The starting design is a 90-residue helical minibinder that rests its first two helices against a response regulatory domain-containing protein from unclassified Elusimicrobiota.

Target sequence: MKKYRILIVDDERPLAQMTCINFPTDRFLVTPCFSGADALEETRKQRPDLIILDIIMPGMDGWEVLLKLKSDPKTSSIPVIMCTAKDGLADVEKSFHYGAQAYAIKPVVFKKLLSKVAAILDIEGLLTEQ

Starting binder sequence: SDERRKIIVSFLKAQLPKVVKSVIKNGQDEGNEYLQGKLENIDSSLDLLRENGTKDDQRAILDTLERYKREYGVYVFDRLIEKLKRFIAE

Folding the sequences together gives this model.
Amino acid sequence: MKKYRILIVDDERPLAQMTCINFPTDRFLVTPCFSGADALEETRKQRPDLIILDIIMPGMDGWEVLLKLKSDPKTSSIPVIMCTAKDGLADVEKSFHYGAQAYAIKPVVFKKLLSKVAAILDIEGLLTEQ
Amino acid sequence: SDERRKIIVSFLKAQLPKVVKSVIKNGQDEGNEYLQGKLENIDSSLDLLRENGTKDDQRAILDTLERYKREYGVYVFDRLIEKLKRFIAE
């Protein structure tokens, strides 16, 4: 069975790592990145099927990453889920304007995130327990 | 694996003080949706701690939960405390 490559981009290391291990390893290969620059490099090195991208990060923030991904024909088709604050309605609108596939409101609930990824990637069947 | 154990323990240690901060700032009723999302993630992470961690890891998290409940009145930890006590008793 094909494994889907997921890239988790968040400078909060314990959260990024915990998010990764909540994906079933029989269906997913999940890699954390802790900065926007590392996310762009990892995407070039090992193209993911989907990126989960936090907006607020030091240095290169999630907006800059999203714009760079969507302006490059090699990566523009990769679906991106933007992670936004609860009171970030403008961020939701901006996410879609800049070409994000979806958004997730923080704190991102692991079970809901997995369901959203499965829906975007059109994964058939129920994902197994972690 | 020891790597998964360390990830789960690190996450829980980072999240529990953030719950306390949210309780102090915003209360702990059902209307605090940010708090509810964090509690759901912590709850599911305790299942992974049972599967991947040691009894000592579980006791350390339990001790932290009980201390924060006592010191800050965090009653939303009650279900997590009960769950861990059950796991340790197995």

On binder helix 1, I7, I8 and F11 cover a largely hydrophobic patch formed by target L15, Q17, M18, I21 and F110, while K18 forms a salt bridge with target E12. On helix 2, E33 pairs with target K86, Y34 and K38 lie against target P107, and E40 against target V109. Binder N41 hydrogen-bonds to the backbone of target V108 and F110 and packs against V109 and F110.

All structures and binding outcomes here are computed predictions, with no experimental measurements behind them. Each mutant is built on, and compared with, the best design so far, called the template.

The first mutant carries L48A, which shortens a helix 2 leucine that only grazes target M18 and N22. With L48A included, the binder is predicted to track the template closely, and the template is kept. The alanine still brushes M18 but no longer reaches N22, suggesting that the leucine adds little at this edge of the interface.

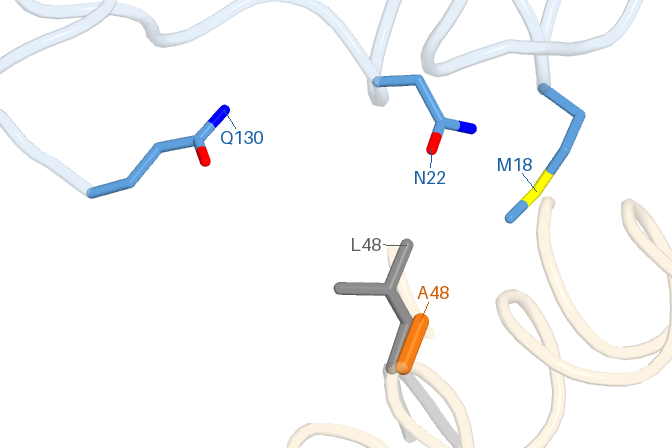
L48A beside target M18, N22 and Q130, with the old side chain in gray, the new one in orange and target residues in blue. In every panel, a dashed line is a polar contact in that particular model; the description keeps to bonds found in a majority of the models.

N41W/S44I replaces the asparagine bonded to the target backbone and a serine in light contact with target F110. Predicted binding after these substitutions is far weaker. No reliable bound arrangement emerges, so new contacts cannot be assigned. Tryptophan cannot reproduce the amide's hydrogen bonding, and both larger side chains may crowd the site, but their effects are not separable.

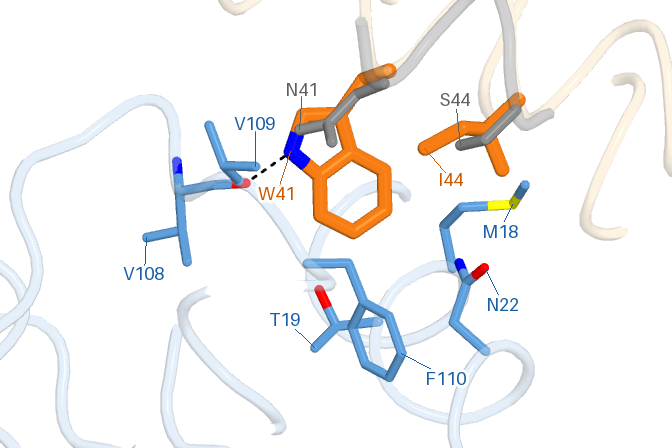
N41W/S44I with target M18, T19, N22, V108, V109 and F110.

E40P/N41G alters the same asparagine and the neighbouring glutamate, which lies against target V109. The binder bearing this pair is predicted to hold the target far less well than the template does, and its placement is uncertain. Glycine has no side chain to offer the target backbone, and both proline and glycine tend to destabilize a helix, so either substitution could be responsible.

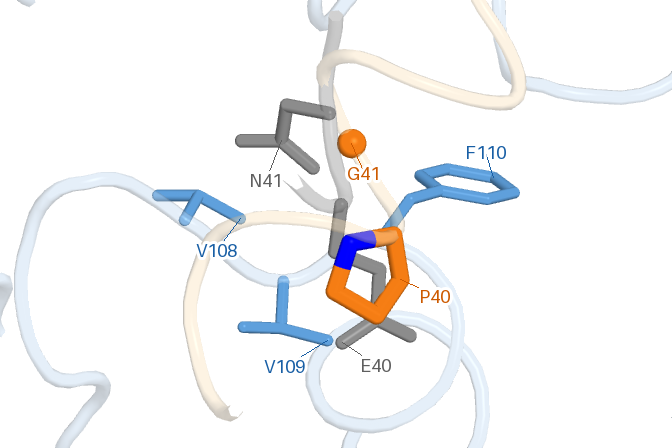
E40P/N41G near target V108, V109 and F110.

S10T/G31K changes a helix 1 serine that skims target P14 and a loop glycine with no persistent target contact. With both included, the binder is expected to outbind the template, and this mutant becomes the new template. T10 packs against P14, K31 makes no lasting contact, and binder Y34 now also reaches target K106. Threonine's extra methyl group plausibly suits the nonpolar proline ring, although an indirect contribution from K31 cannot be excluded.

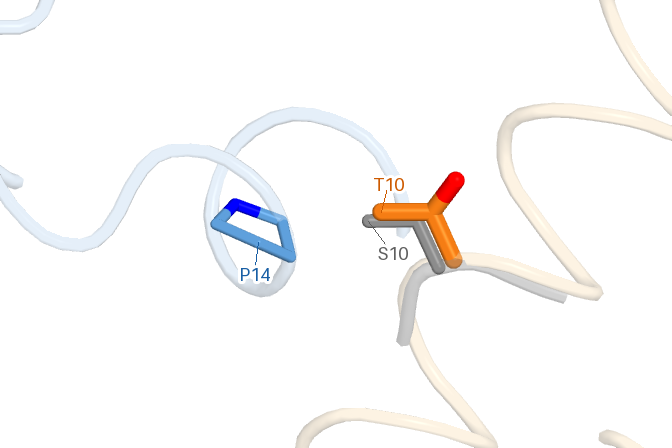
S10T next to target P14.

E40Y/N41E puts an aromatic ring in place of the glutamate beside target V109 and an acid in place of the backbone-bonding asparagine. Computed binding is far weaker, and the complex cannot be modelled with confidence. A charged glutamate can accept hydrogen bonds but cannot donate them, which may make it a poor partner for this stretch of backbone. The tyrosine's share of the loss is unknown.

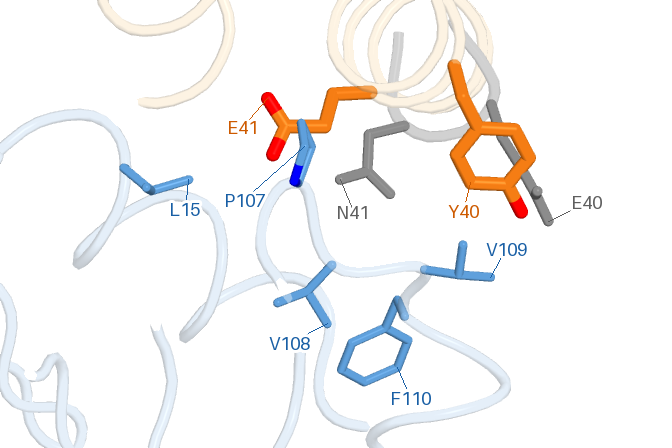
E40Y/N41E with target L15, P107, V108, V109 and F110.

K18L/E33D changes the binder lysine paired with target E12 and a glutamate that, in the current template, only brushes target K86. This mutant is predicted to adhere less well than the template. D33 forms a salt bridge with K86, but L18 has no stable contact, and binder Y34 loses target K106. The new ion pair apparently fails to compensate for the lost one, though neither substitution is tested alone.

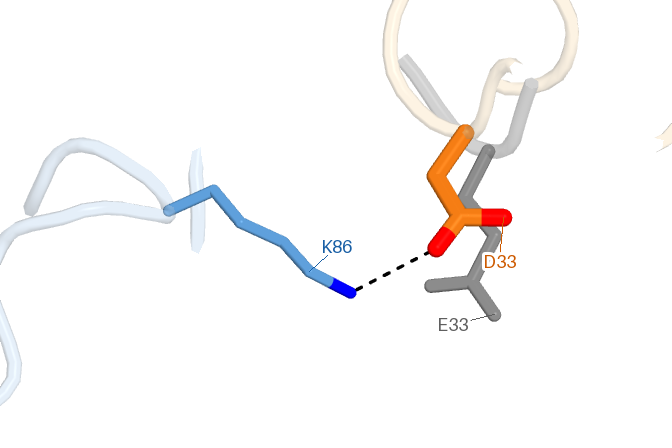
E33D and target K86.

Y34I/N41Y exchanges the tyrosine lying on target K106 and P107 for isoleucine, and the asparagine at the V108 and F110 backbone for tyrosine. With these included, the binder is predicted to fall far short of the template. No dependable model of the complex results. Losing the amide at 41 is a likely cause, but removing the broad ring at 34 may add to the damage.

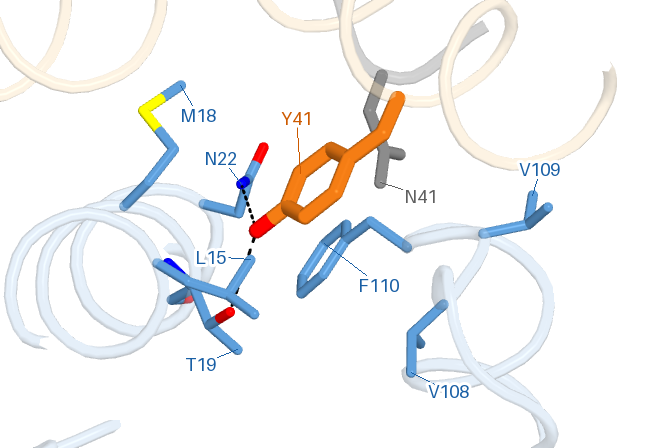
N41Y among target L15, M18, T19, N22, V108, V109 and F110.

G37A adds a methyl group to a helix 2 glycine that makes glancing contact with target P107 and V109. Predicted binding is about the same, so the template stands. A37 packs against P107, while binder Y34 loses target K106. There seems to be room for a methyl group here, and the small gain and loss may offset each other.

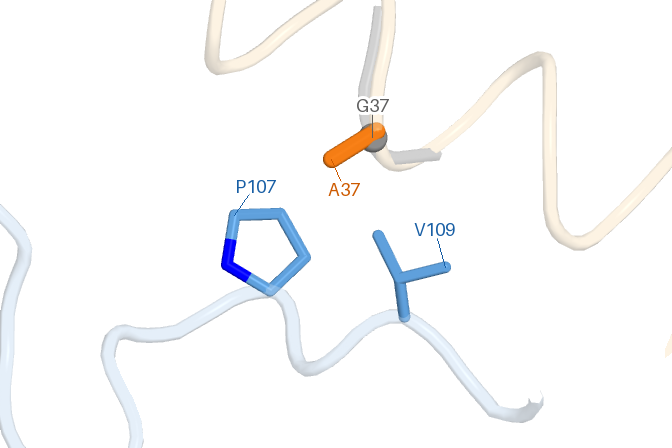
G37A beside target P107 and V109.

N41I changes only the asparagine bonded to the backbone of target V108 and F110, giving a nonpolar side chain of similar size. The binder bearing it is predicted to grip the target far more weakly than the template does. I41 packs against target P107, V108 and V109, but the hydrogen bonds disappear, as do the contacts of binder F11 with target F110 and binder Y34 with target K106. This substitution isolates position 41 and suggests that hydrophobic packing cannot replace an amide that satisfies the target's exposed backbone.

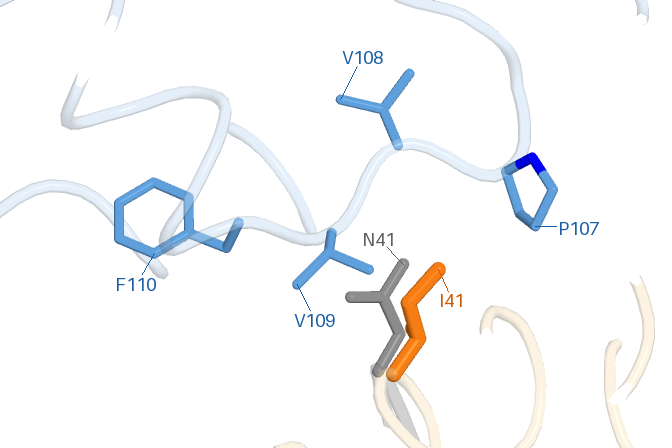
N41I with target P107, V108, V109 and F110.

F11Y/G37N adds a hydroxyl to the phenylalanine seated on target L15, M18 and F110, and an amide side chain to the glycine near target P107 and V109. With both present, the binder is expected to underperform the template. Y11 keeps the same partners, and N37 packs against P107 and V109 and hydrogen-bonds to the P107 backbone, while binder Y34 loses target K106. The added bond evidently does not ensure a gain, perhaps because the hydroxyl is poorly accommodated or position 37 is crowded.

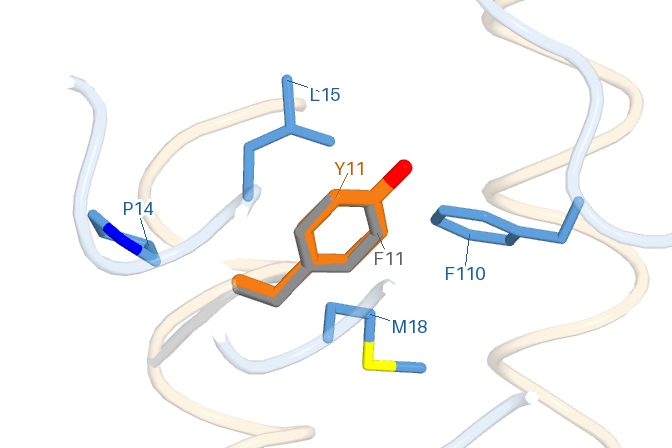
F11Y with target P14, L15, M18 and F110.

N41A/S45G trims the backbone-bonding asparagine and a serine that lightly touches target M18 and F110. Modelled binding is far weaker, with no trustworthy placement of the binder. Alanine cannot make the side-chain hydrogen bonds, and glycine may loosen the helix. Since small residues at 41 fare as poorly as large ones, crowding alone is unlikely to explain the pattern.

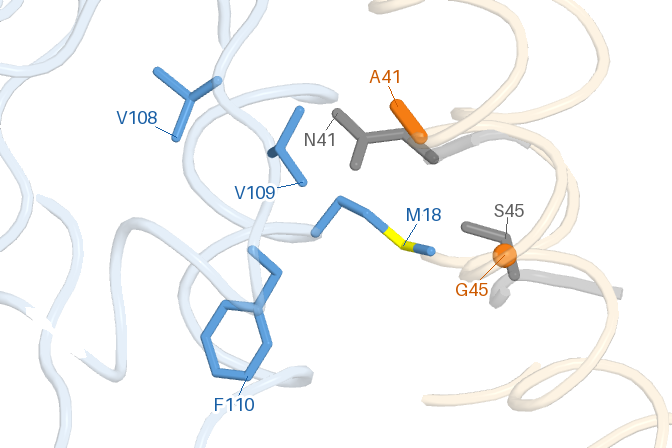
N41A/S45G near target M18, V108, V109 and F110.

G37Q introduces a long polar side chain where glycine just reaches target P107 and V109. The binder bearing G37Q is predicted to bind less well than the template. Q37 packs against both residues, and binder Y34 loses target K106. That loss also occurs with the tolerated alanine, so the penalty more probably reflects the size or polarity of glutamine in a close-fitting space.

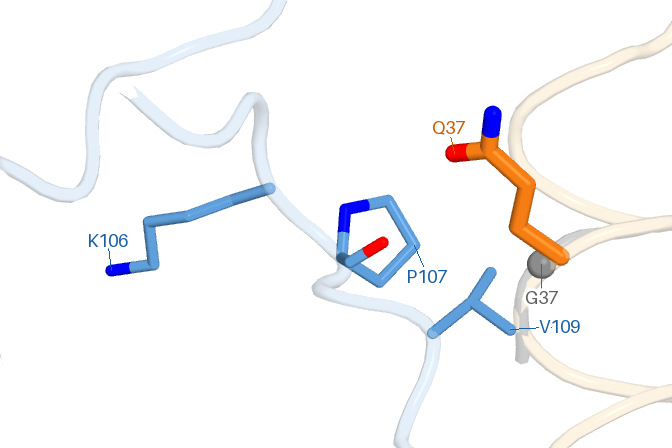
G37Q with target K106, P107 and V109.

K38L replaces the helix 2 lysine that lies against target P107. With this substitution, the binder is predicted to outbind the template, and it is carried forward as the new template. L38 packs against the same proline, so the gain involves no new partner. Leucine probably offers the ring a better nonpolar surface, and it also removes a positive charge from the vicinity of target K106.

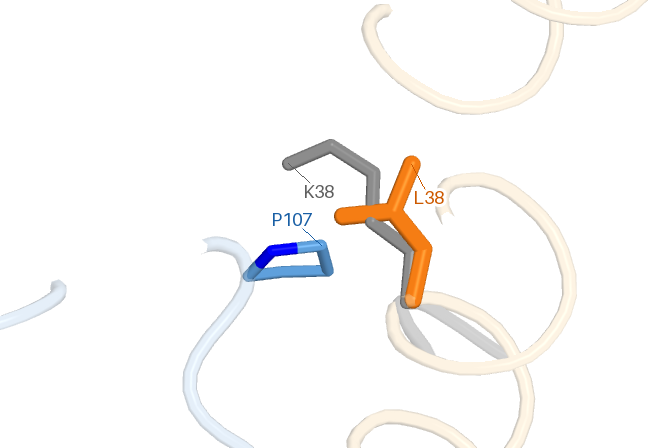
K38L against target P107.

T10L/Y34V enlarges the residue on target P14 and shrinks the one spanning target K106 and P107. Predicted binding after this pair is weaker. L10 still packs against P14, now joined by binder A14, whereas V34 retains only P107. The reduced coverage at 34, together with valine's modest helix propensity, may outweigh any benefit on helix 1, although the leucine could itself be unfavorable.

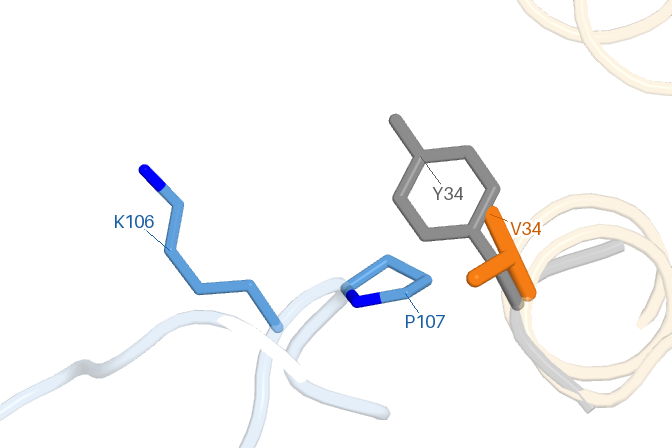
Y34V beside target K106 and P107.

F11Y/G37A combines two substitutions already seen, at the phenylalanine on target L15, M18 and F110 and the glycine near target P107 and V109. This binder is expected to hold the target less well than the template does. Y11 keeps M18 and F110 but loses L15, A37 packs against P107, and binder Y34 loses target K106. Because G37A alone is roughly neutral on an earlier template, F11Y is the likelier cause, consistent with a polar hydroxyl being unwelcome in this hydrophobic patch.

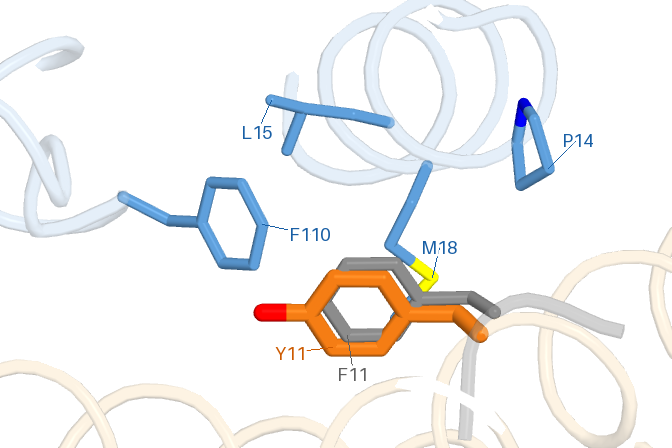
F11Y alongside target P14, L15, M18 and F110.

I8L/Y34N changes the isoleucine on target M18 and I21 and the tyrosine on target K106 and P107. With these included, the binder is predicted to underperform the template by a wide margin. L8 keeps both partners, while N34 touches only P107. A small polar residue probably covers the proline poorly, but the contacts do not fully explain so large a drop, and the altered shape at position 8 may matter too.

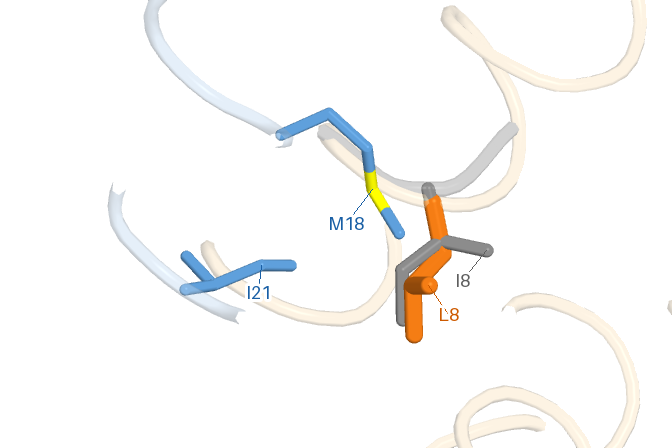
I8L against target M18 and I21.

N41H/L48V replaces the asparagine bonded to the target backbone and the leucine that grazes target M18 and N22. Computed binding is far weaker, and no bound arrangement can be assigned with confidence. Since position 48 tolerates alanine, histidine is the stronger suspect. It can donate and accept hydrogen bonds, but its ring presumably cannot match the geometry of the amide.

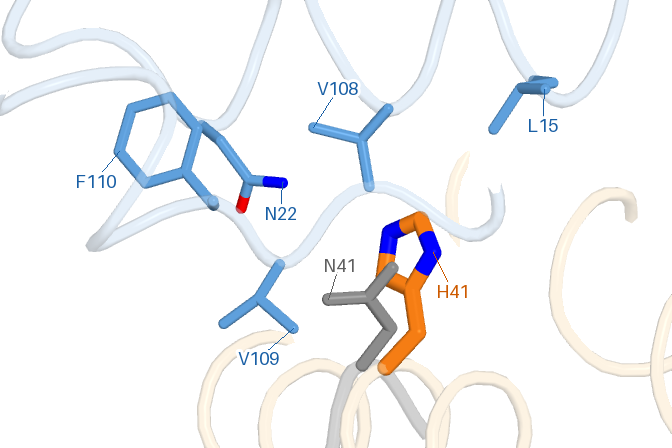
N41H with target L15, N22, V108, V109 and F110.

T64L/Y75E alters a threonine in helix 3 and a tyrosine in helix 4, neither in sustained contact with the target. The binder bearing both is predicted to bind better than the template and takes its place. Neither new residue engages the target, so the contacts do not explain the gain. A more stable fold or a more favorable overall charge is possible, and neither substitution can be credited individually.

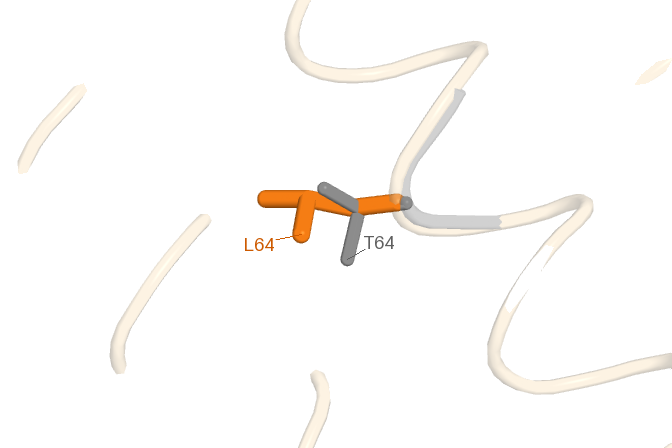
T64L, with no target residue close enough to be drawn.

This last mutant is the best design overall. It carries S10T/G31K/K38L/T64L/Y75E, has a confidently modelled interface, and is predicted to bind far better than the starting design.

Final binder sequence: SDERRKIIVTFLKAQLPKVVKSVIKNGQDEKNEYLQGLLENIDSSLDLLRENGTKDDQRAILDLLERYKREYGVEVFDRLIEKLKRFIAE

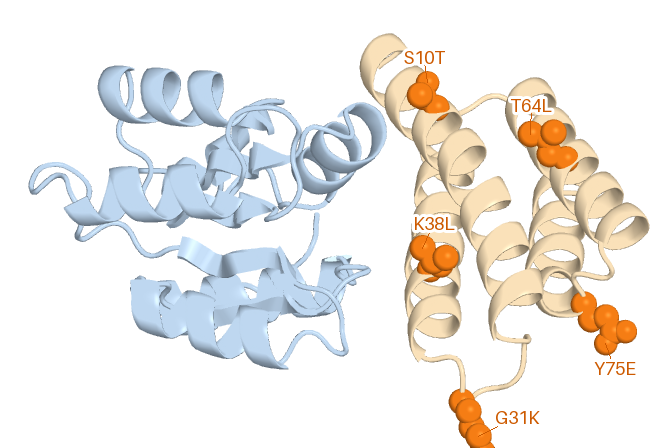
The final complex, with the target in pale blue, the binder in pale orange and the side chains that differ from the start as orange spheres.

For this target, the predictions favor above all an asparagine at binder position 41, hydrogen-bonded to the backbone of target V108 and F110. Every mutant that replaces it is predicted to bind far more weakly, whether the replacement is small, aromatic, acidic or aliphatic. They also favor nonpolar cover for the target patch around L15, M18, I21 and F110, supplied by binder I7, I8 and F11, with phenylalanine preferred to tyrosine at 11. The target's prolines appear to reward close packing, with binder T10 against P14 and binder Y34 and L38 against P107. Of these, the advantage of leucine over lysine at 38 is the only one shown in isolation.

At the margins, the predictions favor keeping binder K18 opposite target E12, and the best design retains an acid opposite target K86. Binder position 37 is best kept as glycine or alanine, while position 48 tolerates shortening to alanine. The changes to avoid are loss of the amide at 41, a long polar side chain at 37 and, on evidence from paired substitutions, smaller residues at 34 or helix-breaking residues along helix 2.